# A nanobody interface with an HTH MarR-type domain-containing protein

The target is an HTH MarR-type domain-containing protein.

Target sequence: MSPQEELAEDFAQHYVRLGMTTTAARVLGHLLVEPSGRADAPSLAAALGVAKSSMSVALATLETLGLVVRSRPPRERRDSYALGDDAFEKAFASKLPALSSFAALADRGLELAEPDSSSAQRLERMRAFYAFMLREFPKLLDQWQRESVGGQT

Starting nanobody, numbered sequentially rather than by an antibody scheme: QVQLVETGGGLVQAGGSLRLSCAASGNTSGIFILGWYRQAPGKQRELVAAITDDGRAFYADSVQGRFTISRDNAKNAVYLQMNSLTPEDTAVYFCNAELDNGLNLFGMEQYWGQGTQVTVSS

All structures and binding changes described here are computational predictions, not measurements.

## CDR2 and the stem of CDR3

The first step combines F58S and G107N. Binder Phe58, in CDR2, rests on target Ser56 and Ala60, while Gly107, in CDR3, skims target Leu18 and Gly19. Against the starting design, the variant loses on predicted affinity. Ser58 keeps only faint contact, and although Asn107 hydrogen-bonds to the backbone of target Gly19, binder Met108 loses its own backbone bond there. Either the missing ring or the disturbed backbone pairing could be responsible.

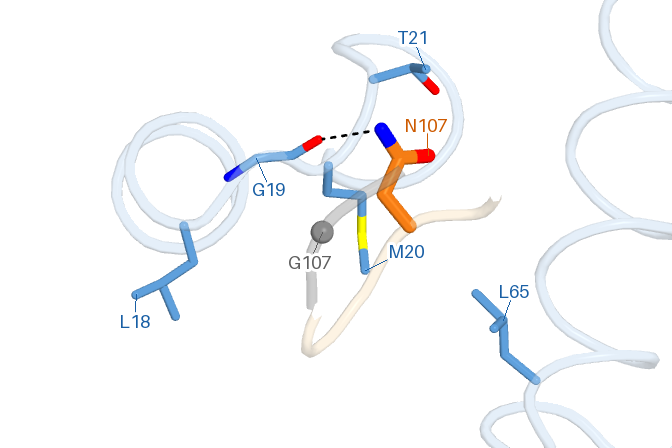
G107N beside target Leu18, Gly19 and Met20, with the old side chain gray, the new one orange and target residues blue. Each close-up shows one of several predicted models, with close polar atoms joined by dashes; the text counts only contacts that most of the models share.

The next step pairs E98A with M108R. Binder Glu98 hydrogen-bonds to target Thr61, and Met108, besides its backbone bond, lies against target Met20, Thr21, Thr61 and Leu65. Due to these swaps, the modelled interaction is severely undermined. No reliable pose emerges, but removing a hydrogen bond while bringing a charge into a partly nonpolar site is plausibly costly.

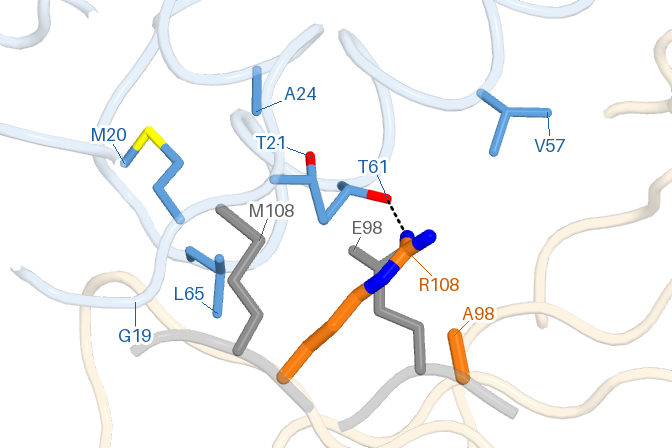
M108R and E98A with target Gly19, Met20, Thr21, Thr61 and Leu65.

## The middle of CDR3

G102N and N104T alter lightly engaged binder residues: Gly102 brushes target Lys95 and Ala98, and Asn104 brushes target Leu18 and Lys95. Swapped into the starting design, the pair does not appreciably alter predicted binding and is not kept. The Thr104 backbone hydrogen-bonds to target Lys95 and Asn102 stays peripheral, so an added hydrogen bond need not bring a gain.

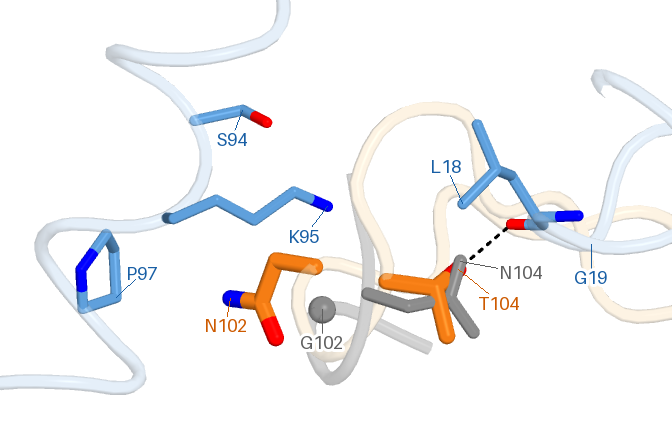
N104T and G102N with target Leu18, Ser94, Lys95 and Pro97.

G102E revisits the same glycine, together with L105P, where binder Leu105 covers target Ala91 and Phe92. Against the starting design, this variant wins on predicted affinity and becomes the current lead. Pro105 retains the leucine's partners and adds target Lys95, while Glu102 remains at the margin. Nearby, the binder's Asn101 backbone bonds to target Lys95, Asn104 bonds to the backbone of target Leu18, and Phe106 reaches target Phe92. Proline may hold the loop in a better-fitting shape, and glutamate may complement the lysine's charge, but their contributions cannot be separated.

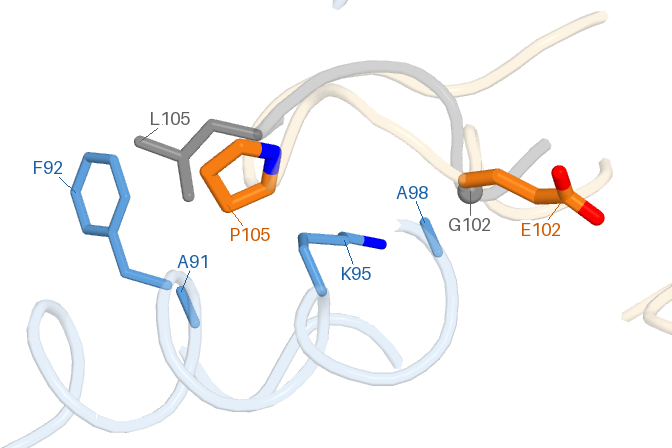
L105P and G102E with target Ala91, Phe92, Lys95 and Ala98.

D100W and E102Y replace two binder acids with aromatics. Asp100 forms a salt bridge with target Lys95, which Glu102 only grazes. With these swaps, the computed interaction is greatly weakened. The binder cannot be placed with confidence; lost charge pairing and added bulk are both possible causes.

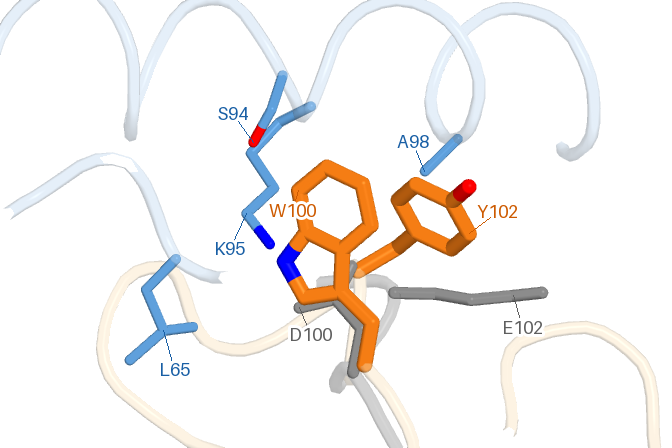
D100W and E102Y with target Leu65, Ser94, Lys95 and Ala98.

The following step makes L103V and N104Y, where binder Leu103 leans on target Phe102 and Asn104 bonds to the backbone of target Leu18. Swapped into the current lead, they sharply impair predicted binding. Both contacts disappear, and binder Phe106 leaves target Phe92, although the Tyr104 backbone bonds to target Lys95. Valine seems too short to replace leucine, and tyrosine probably cannot reproduce the amide's hydrogen-bond geometry.

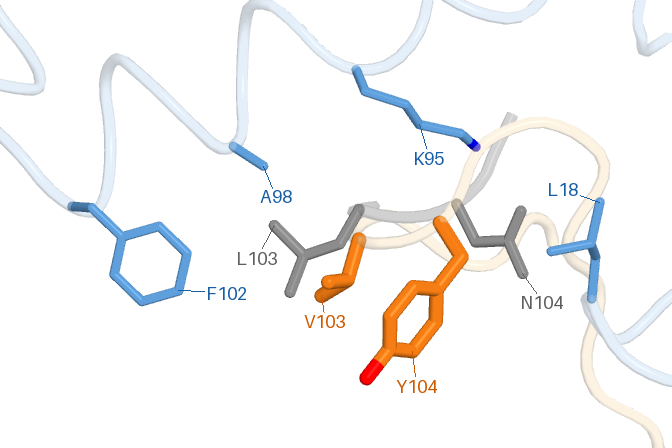
N104Y and L103V with target Leu18, Lys95 and Phe102.

## CDR2 and the helix around target Val57

I33T accompanies F58L. Binder Ile33, in CDR1, lightly touches target Val57, Ala60 and Thr61, while Phe58 spans target Ser56, Val57 and Ala60. Against the current lead, the variant loses heavily on predicted affinity. Its pose is uncertain, so the loss of nonpolar cover over this helix is only a tentative explanation.

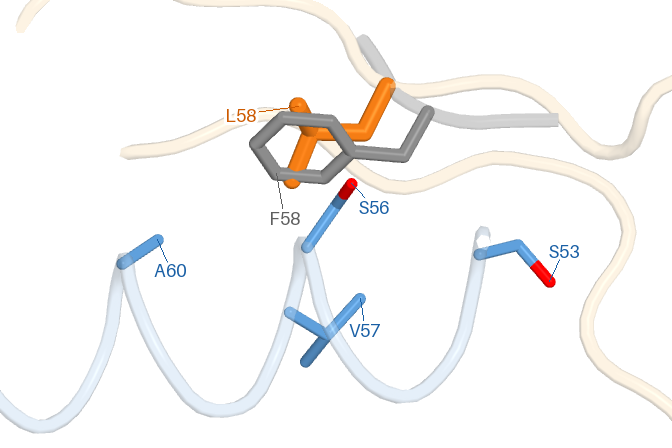
F58L with target Ser53, Ser56, Val57 and Ala60.

F58L is then paired with P105I, replacing the binder proline that sits on target Ala91, Phe92 and Lys95. Due to this pair, the modelled interaction is strongly undermined. Leu58 falls short of target Ala60, and although Ile105 keeps the proline's partners, binder Phe106 loses target Phe92. Reduced reach in CDR2 and a less constrained CDR3 may both contribute.

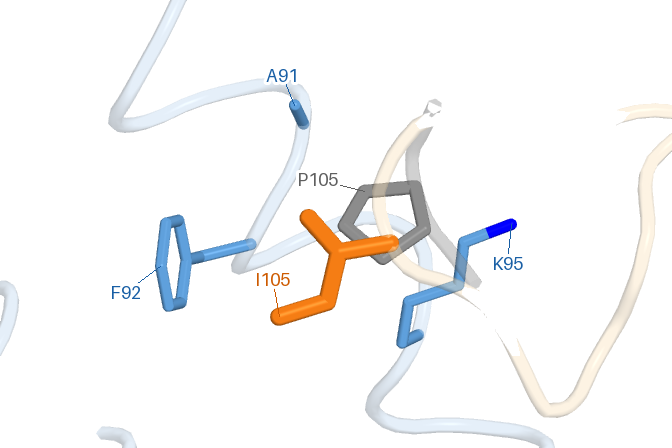
P105I with target Ala91, Phe92 and Lys95.

F58W enlarges the same ring, while N101E changes a binder residue whose backbone bonds to target Lys95. Introduced into the current lead, these swaps greatly impair expected binding. There is no trustworthy pose from which to read a cause, though tryptophan may be too bulky for the site.

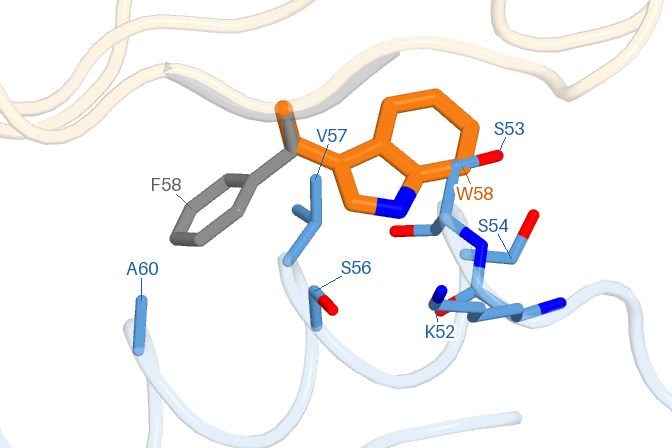
F58W, overlaid on the earlier design's pose, with target Ser53, Ser56, Val57 and Ala60.

## CDR1, the nonpolar patch and the loop at target Gly19

The next swaps are F32D and F106I. Binder Phe32 rests on target Thr64, and Phe106 nestles among target Tyr15, Leu18, Met20, Leu67, Phe88 and Phe92. Against the current lead, the variant loses by a wide margin on predicted affinity. Asp32 hydrogen-bonds to target Thr64, but Ile106 retains only target Leu18 and Leu67. The binder's Asp100 salt bridge and much of its Phe58 packing also vanish, suggesting that removing the two rings shifts the whole interface.

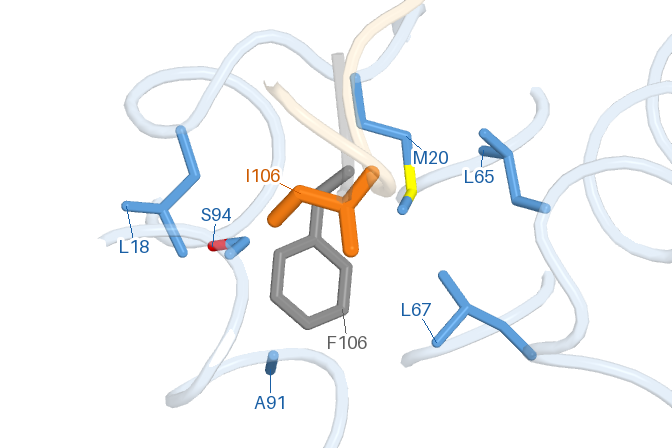
F106I, with the old binder overlaid on the new pose, beside target Leu18, Met20 and Leu67.

Y59S comes with M108V. Binder Tyr59 hardly meets target Ser53, whereas Met108 pairs backbones with target Gly19 and, in this lead, contacts target Thr61 and Leu65. Due to these swaps, the predicted interaction is reinforced, and both are carried forward. Val108 preserves the backbone bond and lies against target Thr21 and Leu65, while Ser59 remains marginal. A compact, beta-branched side chain may steady the backbone pairing, though a contribution from Ser59 cannot be excluded.

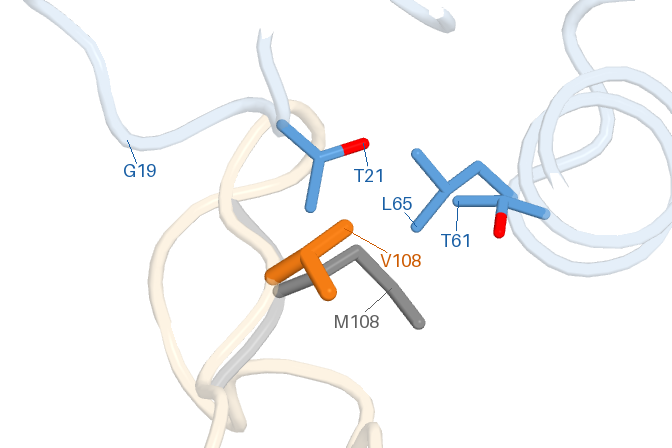
M108V with target Gly19, Thr21, Thr61 and Leu65.

F32Q and A50E follow. Binder Phe32 now covers target Thr61 and Thr64, and Ala50 just reaches target Val57. Swapped into the current lead, the pair severely impairs predicted binding. The complex has no dependable arrangement; glutamine may pack less well than the ring, and glutamate may be poorly accommodated beside a valine.

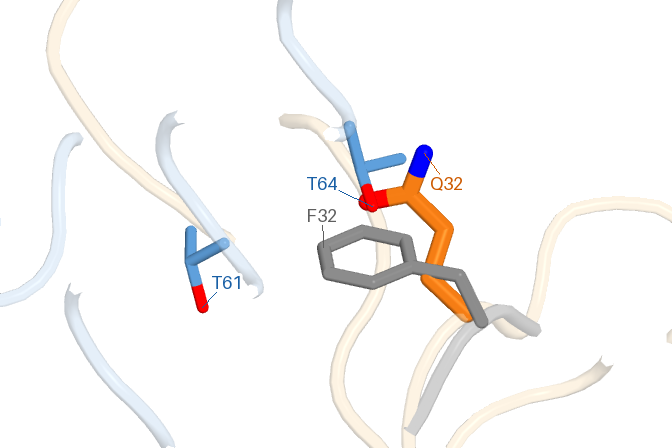
F32Q, overlaid on the earlier design's pose, with target Thr61 and Thr64.

D100E and G107A each add a single carbon. Binder Asp100 pairs with target Lys95, and Gly107 skims target Leu18, Gly19, Met20 and Leu65. Against the current lead, the variant wins on computed affinity and takes its place. Glu100 keeps the salt bridge and also lies against target Thr64, while Ala107 settles on target Gly19. Both additions appear to fill small gaps without sacrificing polar contacts, and either could account for the gain.

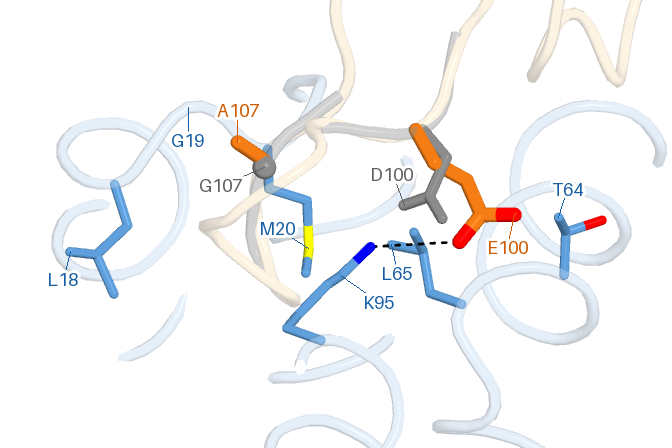
G107A and D100E with target Gly19, Thr64 and Lys95.

E102W is combined with F106I. Binder Glu102 sits loosely by target Lys95 and Ala98, and Phe106 still occupies the nonpolar patch. Due to these swaps, the modelled interaction is badly undermined. Trp102 gains packing against target Ala98 and Phe102, but Ile106 misses target Phe88 and Phe92. Both variants containing Ile106 lose these aromatic partners, which suggests that the ring's reach matters, although neither tests the swap alone.

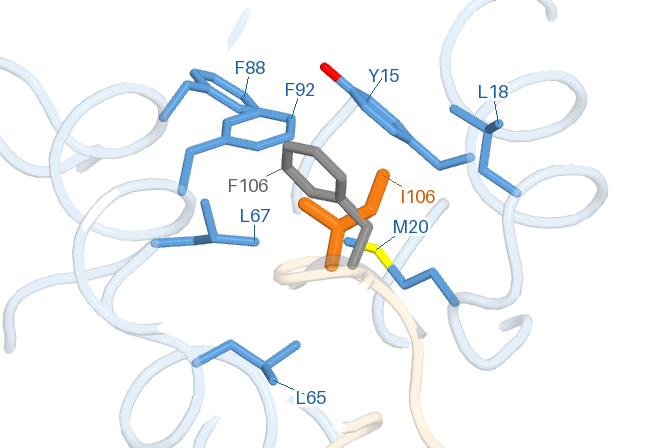
F106I with target Tyr15, Leu18, Met20, Leu67, Phe88 and Phe92.

## The helices bearing target Thr61 and Lys95

F32W and F58Y exchange binder aromatics for larger ones, with Phe32 lying on target Thr61 and Thr64 and Phe58 on target Ser56, Val57 and Ala60. Placed in the current lead, they impair predicted binding. Trp32 trades target Thr61 for Leu65, and Tyr58 holds only target Ser56. The exact shape of the ring therefore seems to matter at one or both sites.

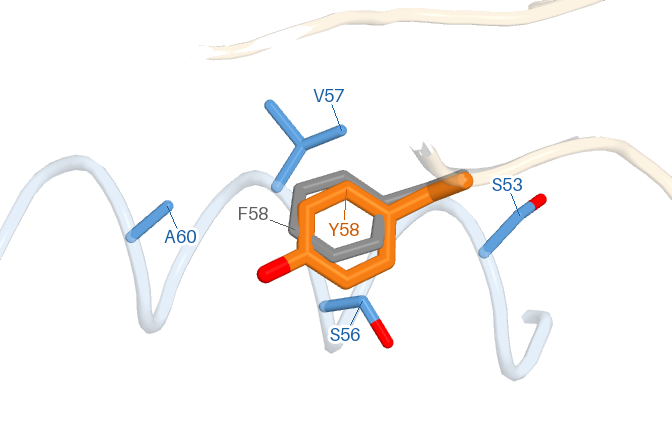
F58Y with target Ser53, Ser56, Val57 and Ala60.

T52D and S59P act in CDR2, where binder Thr52 grazes target Ala60 and Ser59 grazes target Ser53. Against the current lead, the variant roughly ties on predicted affinity, and the lead is retained. Asp52 makes no persistent contact and Pro59 stays marginal, consistent with these positions contributing little.

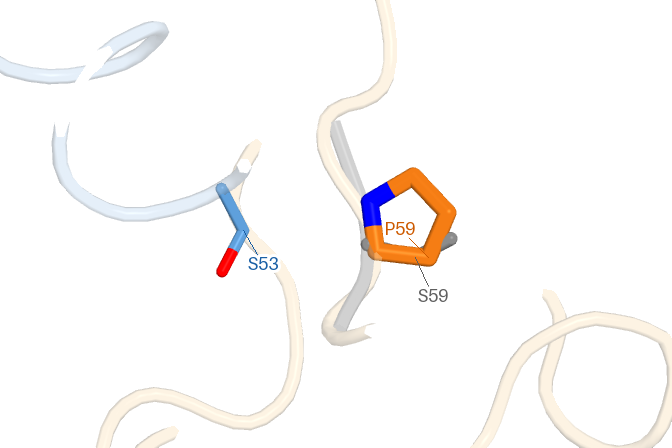
S59P beside target Ser53.

E100D and P105F return to CDR3. Binder Glu100 engages target Thr64 and Lys95, and Pro105 covers target Ala91, Phe92 and Lys95. Due to this pair, the computed interaction is greatly undermined. Asp100 makes no salt bridge, and Phe105 keeps only target Ala91. Binder Phe106 also loses target Phe92, and Val108 loses its backbone bond to target Gly19. Since aspartate forms the bridge in earlier leads, distortion of the loop by phenylalanine is a reasonable, though unproven, explanation.

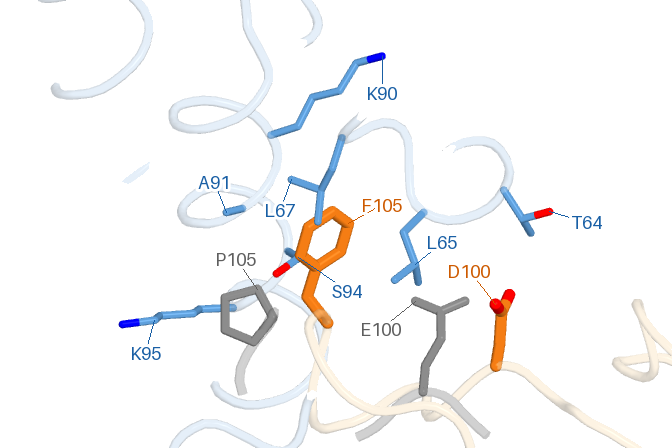
P105F and E100D with target Thr64, Leu65, Ala91 and Lys95.

I33G and L103A trim binder Ile33, loosely adjacent to target Val57, Ala60 and Thr61, and Leu103, which meets target Phe102. Swapped into the current lead, they impair predicted binding. Gly33 has no lasting contact and Ala103 cannot reach target Phe102. This echoes the valine variant and suggests that position 103 needs length, though the glycine may also carry a cost.

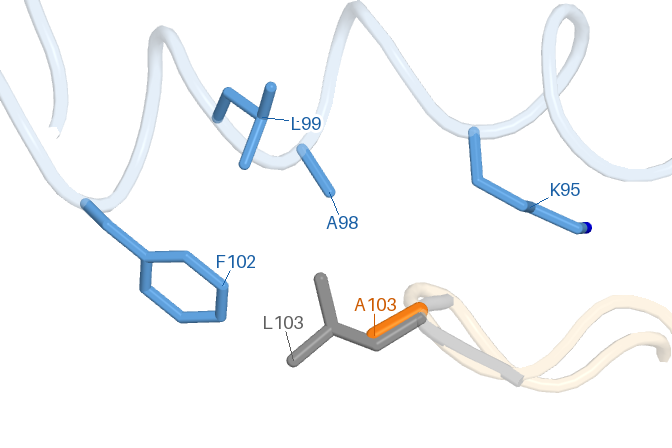
L103A with target Lys95, Ala98, Leu99 and Phe102.

## The interface as a whole

The best design carries Y59S, D100E, G102E, L105P, G107A and M108V. It is predicted to bind far better than the starting nanobody, and its interface is modelled with confidence.

Final sequence: QVQLVETGGGLVQAGGSLRLSCAASGNTSGIFILGWYRQAPGKQRELVAAITDDGRAFSADSVQGRFTISRDNAKNAVYLQMNSLTPEDTAVYFCNAELENELNPFAVEQYWGQGTQVTVSS

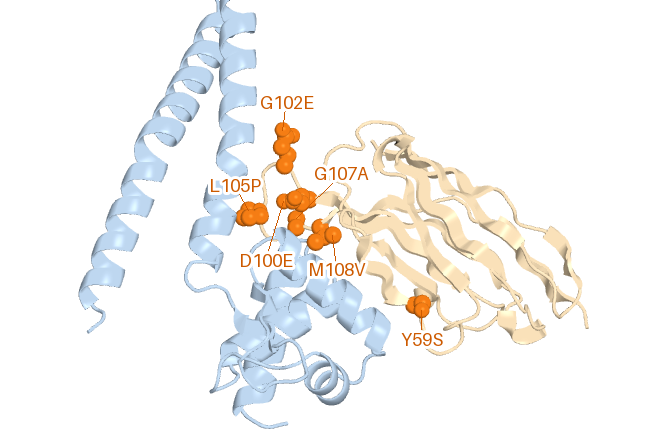
The final complex, with the target pale blue, the binder pale orange and side chains that differ from the start as orange spheres.

Because every step changes two residues, preferences at single positions remain inferences. The predictions favor a CDR3 centered on Phe106, whose ring fills the patch formed by target Tyr15, Leu18, Met20, Leu67, Phe88 and Phe92. Compact binder residues suit its flanks: Pro105 against the helix, Ala107 on target Gly19, and Val108 maintaining the backbone bond to that glycine. The favored loop also offers an acid at position 100 to target Lys95, a leucine at 103 to target Phe102, and hydrogen bonds from Glu98 to target Thr61 and from Asn104 to the backbone of target Leu18.

Outside CDR3, the predictions favor phenylalanine at binder positions 32 and 58, along the helix running through target Ser56 to Thr64. Binder Arg56 pairs with target Glu63 and Leu47 rests on target Ser53, though neither is varied. Peripheral binder positions 52 and 59 appear permissive. The changes to avoid are resizing the interface phenylalanines or making them polar, shortening Leu103, removing the acid at 100, placing bulky or charged residues at 105 or 108 respectively, and gaining a peripheral contact at the expense of the central nonpolar packing.